Client: What chemical problem does this site on the TonB-like protein from Kordia pose for a binder?

Consultant: It mixes two kinds of surface. Its strands display aromatic rings beside positively charged side chains, while a loop offers backbone groups, a methionine and prolines. A binder has to cover the nonpolar parts while giving the polar ones partners. All the structures and outcomes here are model-based predictions, untested by experiment.

Client: The target sequence is: MKKFIITIACCFAIHISFAQKSTNMSTPKVSPNGTMNFSVMDNAPTFKKCNSADNPSYCTVSEIKSFLIQNISKDAAAVAALKSQKEKKAYIRFVINKSGSVENIGVRTESPVLKSKLTKILAQLPTFSSGSHNGTPVKASFGEFINLSDATIDPTSKTKF

The starting minibinder, of 90 residues, is: SEADKEYLRRLVEFISDEEKEYYAFAKDRFESTIDEKIEKGEDVDLKDLYRNVVSELEKKFNVELDDFMHDKLWLLAQIAIHEAQERLNQ

Modelled complex:
């Protein structure tokens, strides 16, 4: 139940209170930059290889993370930069335009070397399917926390079950 | 939107001390602006709320926010509106 503070001007406040019950809130999903969050789109961009997966969006996110790990692991300077960090993590963000191409790449992490490496790797992502919402093409914003610790580990020994 | 709140909590690990100040300012201004509009019986528009508060922030701190901070503050504005909607619907 909402709480209202009413004074001796209560008759006037009562009229104002009735007006307060009609407050409407407009919450468009498209940001001022013309993008919609990847996770709330009804047809989020996907990789072609993920179209047959049970959850194509989850598959696509997992493939992005795997792509980063694999490309860091192959690059000795990237591995060294990652190992020099206190936290083996990054935040990545980019836009997938209406053609499925990656734009506006941003990376936040401790090492400037690792930031530069991750930015170049993200620029090499394969083209996505274009995203849409309610049948209308829309740019997608992607943002994810990435645990990079697996890129410092021998890939054959630690994560295989 | 507990997932959205958790996402914002994790983002704090990636922002500077100056950006924490921007976050705190924006959070306060989103919440107070929404509450003022509700009290006056005025409508709340997410895009106007966001643009007005960010404009005020950039002038106050003499900065231009990058895309990371825009992404973060847009989500924060959405959370503030959602929480206000929940309070109105109780």
């Amino acid at each position: 139940m909402k709480k209202f503070i009413i004074t001796i001007a209560c008759c006037f406040a009562i009229h104002i209170s009735f007006a307060q019950k009609s407050t409407n809130m407009s919450t468009p999903k498209v940001s001022p930059n013309g993008t919609m969050n990847f996770s709330v789109m009804d047809n989020a961009p996907t990789f072609k290889k993920c179209n047959s997966a049970d959850n194509p969006s989850y598959c696509t996110v997992s493939e992005i993370k795997s792509f980063l790990i694999q490309n860091i692991s192959k690059d000795a300077a990237a591995v060294a930069a990652l190992k020099s960090q206190k936290e083996k993590k990054a935040y990545i963000r980019f836009v997938i335009n209406k053609s499925g191409s990656v734009e506006n790449i941003g990376v936040r992490t401790e090492s400037p070397v690792l930031k530069s490496k991750l930015t170049k790797i993200l620029a090499q992502l394969p083209t996505f399917s274009s995203g849409s919402h309610n049948g209308t093409p829309v740019k997608a914003s992607f943002g994810e926390f990435i645990n990079l610790s697996d890129a410092t580990i021998d890939p054959t020994s630690k994560t295989k079950f | 939107s507990e997932a959205d709140k958790e996402y914002l909590r994790r983002l704090v690990e990636f922002i500077s001390d100056e950006e924490k100040e921007y976050y705190a300012f924006a959070k306060d201004r989103f919440e107070s602006t929404i509450d003022e509009k509700i009290e006056k019986g005025e409508d709340v528009d997410l895009k106007d709320l966001y643009r007005n508060v960010v404009s005020e922030l950039e002038k106050k701190f003499n900065v231009e926010l990058d895309d990371f901070m825009h992404d973060k503050l847009w989500l924060l504005a959405q959370i503030a509106i959602h929480e206000a909607q929940e309070r109105l619907n109780q």

How do they meet?

Consultant: The binder's helix 1 lies against the target's Tyr91 and Phe145, and its acidic residues pair with the target's Lys89, Arg93 and Arg108. A binder loop and helices 3 and 4 engage the target loop from Asn24 to Pro32. This is our initial baseline, meaning the best design so far, on which each new design is built and against which it is judged.

Client: What happens with p.Asp45Ser/p.Ala84Asn?

Consultant: The design underperforms in silico. Asp45, in the binder loop, hydrogen-bonds to the target's Ser26, and Ala84 in helix 4 rests against the target's Met25. Neither replacement keeps a steady contact. The pose shifts, and the binder's Ile38 and Asp43 lose hold of Met25 and Asn24, respectively. Either substitution could be responsible, and neither is kept.

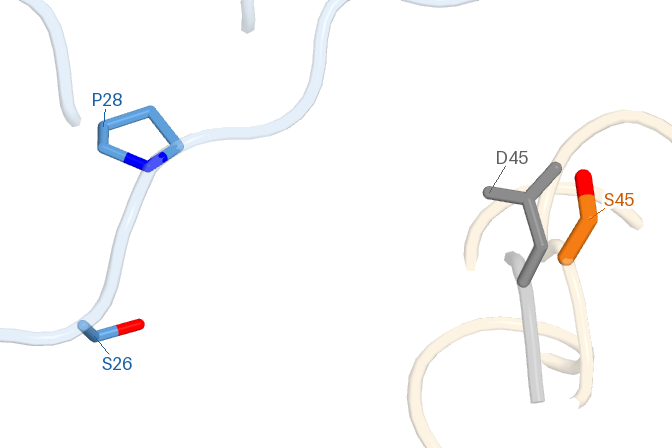
The p.Asp45Ser substitution near target Ser26 and Pro28, with the old side chain gray, the new one orange and target residues blue. In every panel, a dashed line is a polar contact in that particular model; the text follows the consensus of the predictions, so the two can differ.

Client: And p.Asp66Glu?

Consultant: It is predicted to stabilize the complex. This loop residue forms a salt bridge with the target's Arg108 both before and after, and the binder's Arg51 gains contact with the target's Pro32. Glutamate's extra methylene may let the charges meet more comfortably. Glu66 joins the baseline.

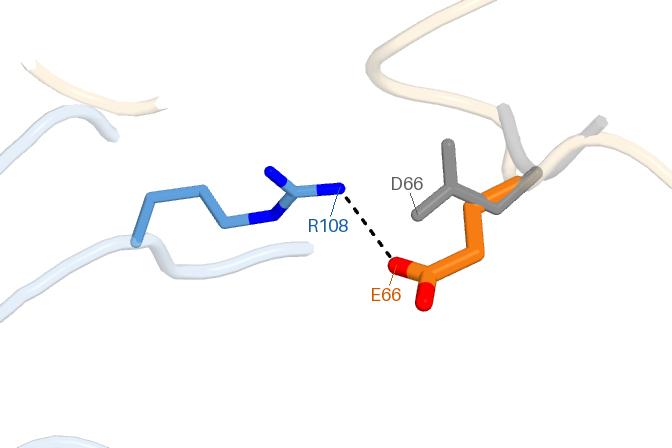
The p.Asp66Glu substitution beside target Arg108.

Client: What about p.Asp45Ser alone?

Consultant: That is expected to hurt. Serine only grazes the target's Ser26, where aspartate makes a hydrogen bond, perhaps because it is shorter and uncharged. The binder also loses Arg51's contact with Pro32 and a hydrogen bond from Lys47 to the target's Val30 backbone. Asp45 stays.

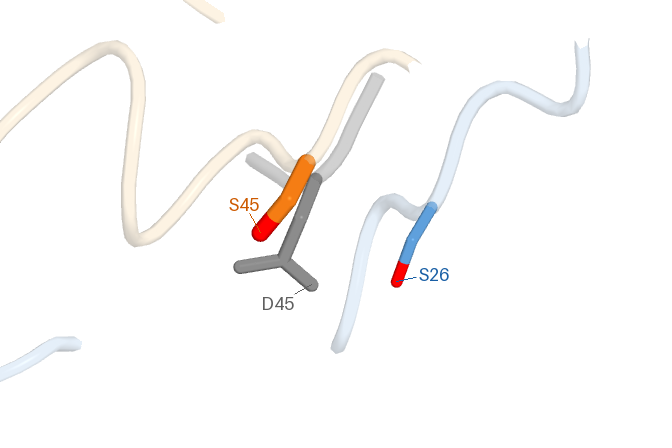
The p.Asp45Ser substitution beside target Ser26.

Client: How does p.Arg51Phe fare in helix 3?

Consultant: It underperforms in silico. Phenylalanine lies against the target's Pro32 as arginine does, but Lys47's hydrogen bond to the Val30 backbone disappears. Rings often pair well with proline, yet here the flexible, charged side chain may better suit its neighbors. We keep Arg51.

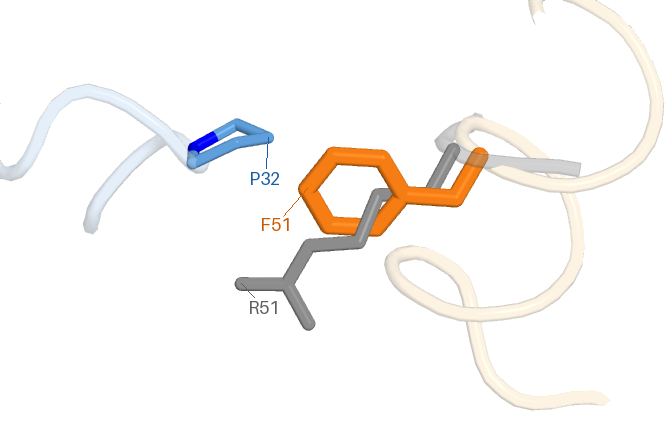
The p.Arg51Phe substitution beside target Pro32.

Client: What does p.Arg10Met/p.Arg51Tyr do?

Consultant: The pair is predicted to be severely damaging. In the baseline, Arg10 in helix 1 leans on the target's Phe145, and Arg51 on Pro32. The variant has no reliably placed complex, so I cannot describe new contacts or divide the blame. Both arginines remain.

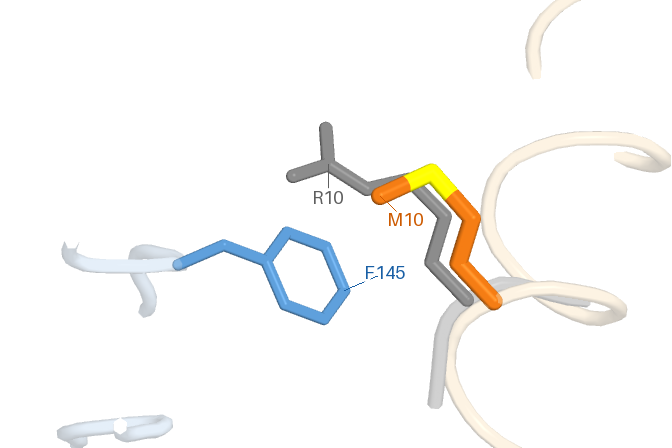
The p.Arg10Met substitution near target Phe145, with the variant superimposed on the baseline's pose.

Client: And p.Tyr7Phe/p.Ile81Val?

Consultant: This design outperforms the baseline in silico. In helix 1, Tyr7 hydrogen-bonds to the target's Tyr91 and Gly143 backbone while touching Tyr91 and Phe145. Phenylalanine gives up those bonds but nestles against all three residues. In helix 4, the smaller Val81 keeps isoleucine's contacts with the target's Met25 and Thr27. The hydroxyl thus seems dispensable, though neither substitution can be credited alone. Both are carried forward.

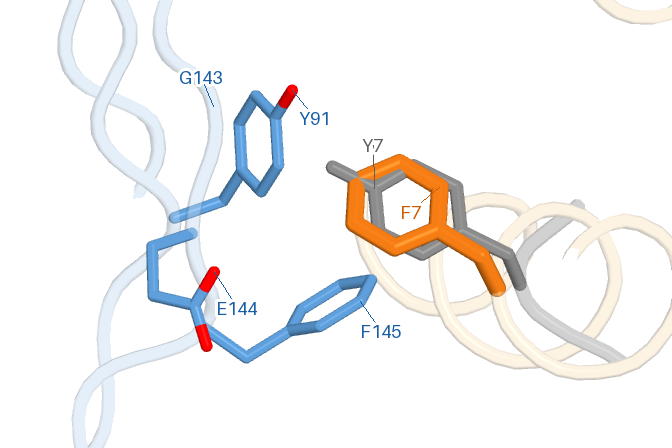
The p.Tyr7Phe substitution among target Tyr91, Gly143, Glu144 and Phe145.

Client: What comes of p.Gln85Leu?

Consultant: It is predicted to destabilize the complex. Both side chains, in helix 4, touch the target's Met25, so the greasier leucine adds no new partner. Elsewhere, the binder's Phe7 loses contact with Gly143. The local contacts do not explain the result, and Gln85 stays.

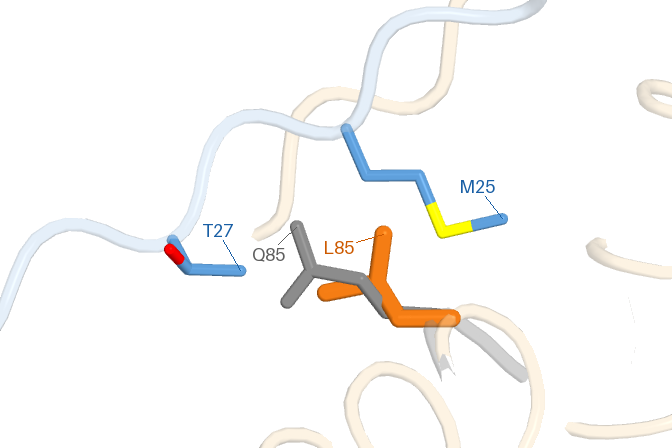
The p.Gln85Leu substitution near target Met25 and Thr27.

Client: How about p.Asp45Leu?

Consultant: Leucine is expected to hurt. Aspartate sits against the target's Ser26 in this baseline, whereas leucine hardly reaches it, and Phe7 again slips from Gly143. Since a small polar residue and a larger nonpolar one both fall short, I infer that the carboxylate suits this loop position. It is retained.

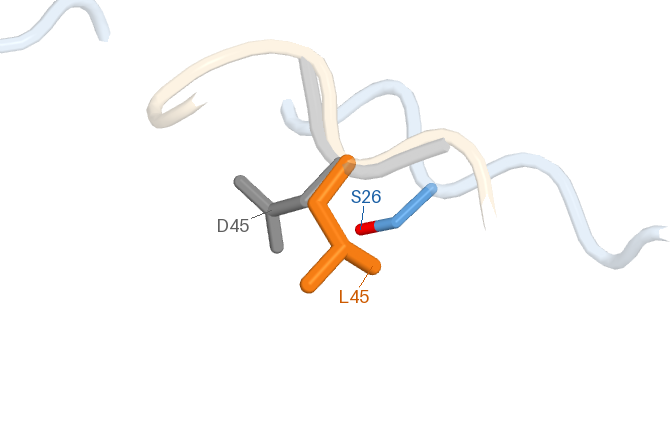
The p.Asp45Leu substitution beside target Ser26.

Client: What is the effect of p.Phe14Trp?

Consultant: It is predicted to destabilize the complex greatly. Phe14, in helix 1, fits among the target's Lys89, Ala90, Tyr91, Arg108 and Phe145, and its backbone hydrogen-bonds to Arg108. Tryptophan keeps most of this but trades Tyr91 for Thr109, while Phe7 loses Gly143. The larger ring probably cannot sit the same way in the aromatic cluster, so Phe14 stays.

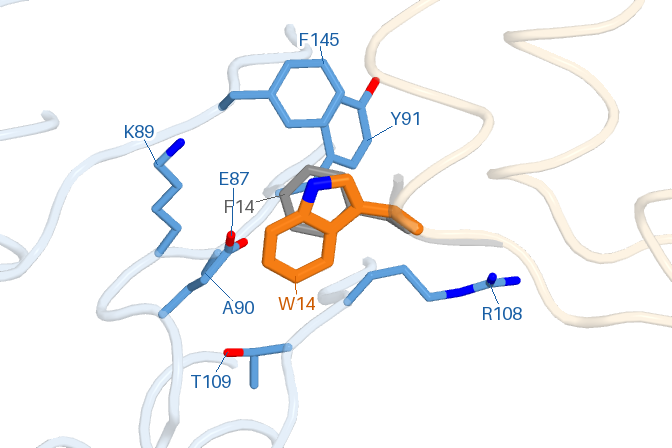
The p.Phe14Trp substitution amid target Lys89, Ala90, Tyr91, Arg108, Thr109 and Phe145.

Client: And p.Phe7Leu?

Consultant: That design underperforms by a wide margin in silico. Leucine retains the target's Phe145 but loses Tyr91 and Gly143, and the binder's Phe14 exchanges Ala90 for Thr109. Being hydrophobic is apparently not enough: a flat ring seems to span this patch better than a short, branched chain. We keep Phe7.

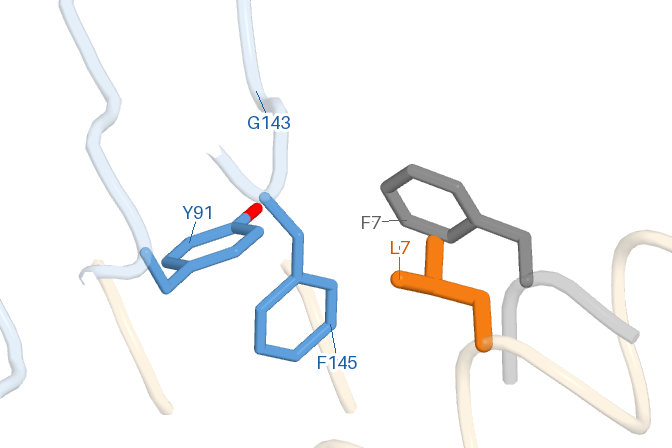
The p.Phe7Leu substitution near target Tyr91, Gly143 and Phe145.

Client: What about p.Asp43Ser/p.Asp71Tyr?

Consultant: Together they are expected to hurt badly. Asp43, in the binder loop, touches the target's Asn24 and hydrogen-bonds to its backbone, while Asp71 in helix 4 forms a salt bridge with the target's Arg93. No trustworthy arrangement emerges for the variant. Tyrosine cannot supply that negative charge, which is one plausible cause, but neither substitution is isolated. Both are dropped.

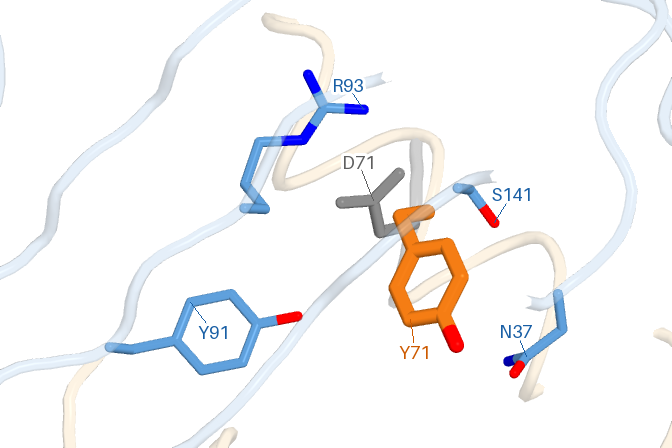
The p.Asp71Tyr substitution near target Asn37, Tyr91, Arg93 and Ser141, with the variant overlaid on the baseline's pose.

Client: How does p.Glu66Asn compare?

Consultant: It is predicted to be highly damaging. Neutral asparagine only brushes the target's Arg108, so the salt bridge goes, as does the one between the binder's Asp67 and the target's Arg93. A contact gained between Ala84 and Met25 does not compensate. Aspartate and glutamate both make the bridge, which suggests that charge matters most here and length refines the fit. Glu66 remains.

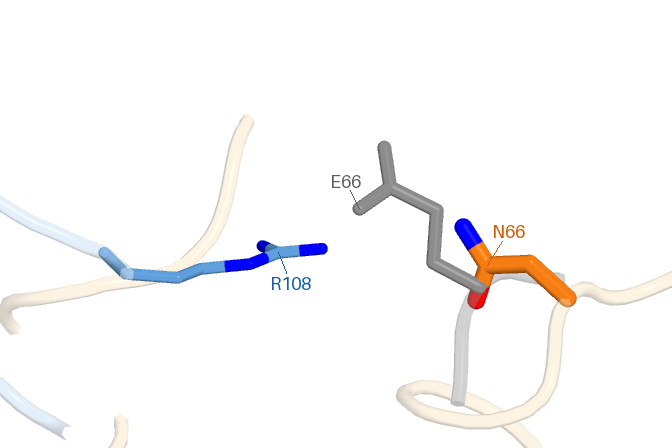
The p.Glu66Asn substitution beside target Arg108.

Client: What happens with p.Leu46Gln in helix 3?

Consultant: It underperforms in silico. The backbone hydrogen bond with the target's Ser26 survives, along with the Thr27 contact. But glutamine loses the target's Pro28, as does the neighboring Lys47, although the binder's Trp74 now reaches it. Proline's nonpolar ring probably favors leucine over an amide, and Leu46 stays.

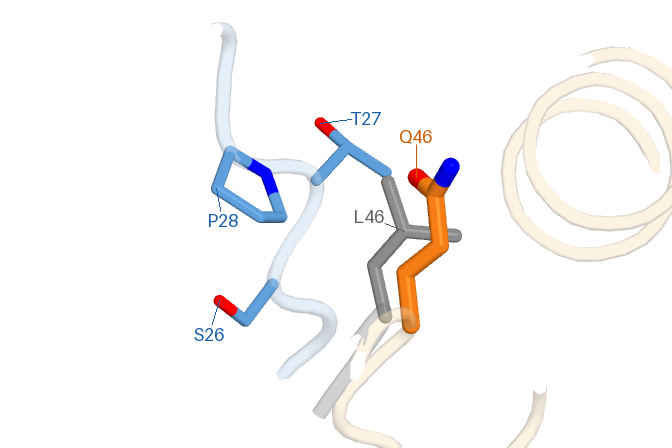
The p.Leu46Gln substitution near target Ser26, Thr27 and Pro28.

Client: And p.Val12Tyr in helix 1?

Consultant: It is predicted to be advantageous. Neither residue makes lasting contact with the target. Elsewhere, Asp43 gains a hydrogen bond to Asn24, and Phe7 loses Gly143, so that loss does not always accompany a poorer design. The contacts offer no clear explanation, though an effect on the binder's own fold is possible. Tyr12 enters the baseline.

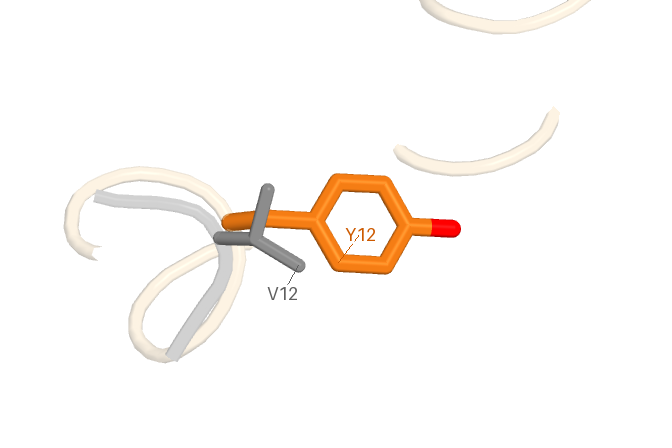
The p.Val12Tyr substitution, with no target residue close enough to be drawn.

Client: What does p.Phe7Arg do?

Consultant: It is predicted to destabilize the complex. Arginine hydrogen-bonds to the target's Tyr91 and Gly143 backbone, as the original tyrosine does, and still touches Phe145. However, it gives up the snug contact with Tyr91, and Asp43's new bond to Asn24 disappears. As with leucine, covering Tyr91 with a ring seems to be what is missing. Phe7 stays.

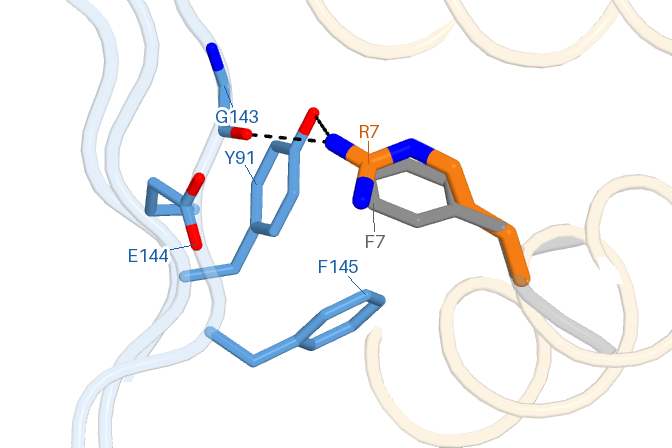
The p.Phe7Arg substitution among target Tyr91, Gly143, Glu144 and Phe145.

Client: How about p.Lys72Met in helix 4?

Consultant: This is expected to help. Neither lysine nor methionine engages the target steadily. The binder's Ala84 gains contact with Met25, while Asp43 loses its added bond to Asn24 and Asp45 loses Ser26. These shifts do not account for the gain, although removing a positive charge might suit a site rich in arginine. Met72 is kept.

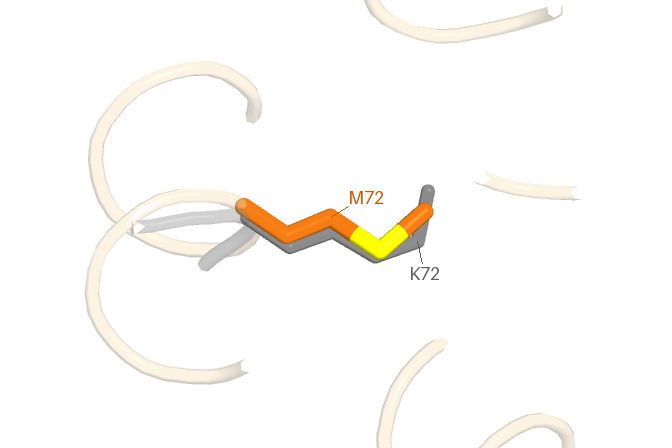
The p.Lys72Met substitution, with no target residue near enough to show.

Client: Which design is best overall?

Consultant: The one carrying p.Tyr7Phe/p.Val12Tyr/p.Asp66Glu/p.Lys72Met/p.Ile81Val. It far outperforms the starting design in silico, and its interface is predicted with confidence.

Its sequence is: SEADKEFLRRLYEFISDEEKEYYAFAKDRFESTIDEKIEKGEDVDLKDLYRNVVSELEKKFNVELEDFMHDMLWLLAQIAVHEAQERLNQ

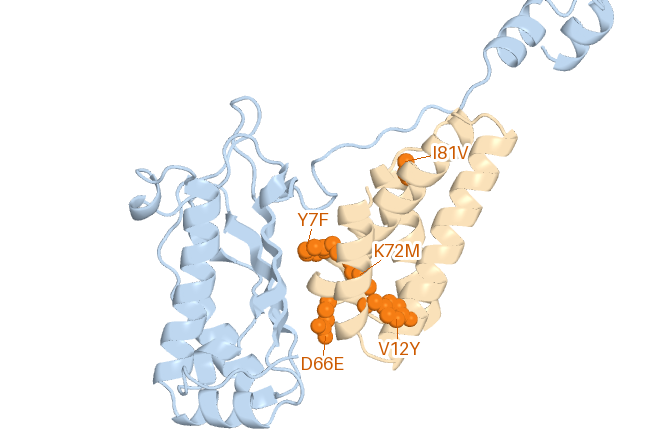
The whole final complex, with the target pale blue, the binder pale orange and side chains that differ from the start as orange spheres.

Client: So what does this target want from a binder?

Consultant: The predictions favor phenylalanines at binder positions 7 and 14, with Leu11 alongside, covering the target's Tyr91 and Phe145. They also favor acids facing its basic residues: Glu13 for Lys89, Glu19 and Glu66 for Arg108, and Asp67 and Asp71 for Arg93. Of those, only position 66 is varied alone.

Along the target loop, the favored design pairs the backbone of its Val44 and Leu46 with Asn24 and Ser26. It sets nonpolar Leu46 against Pro28, Arg51 against Pro32, and Ile38, Val81, Ala84 and Gln85 around Met25. Aspartate is preferred at 45, although it has no steady contact in the final complex, and Tyr12 and Met72 appear to help indirectly.

The predictions argue against leucine or arginine at 7, a bulkier ring at 14, a neutral amide at 46 or 66, and assuming that a more hydrophobic residue will improve 45, 51 or 85.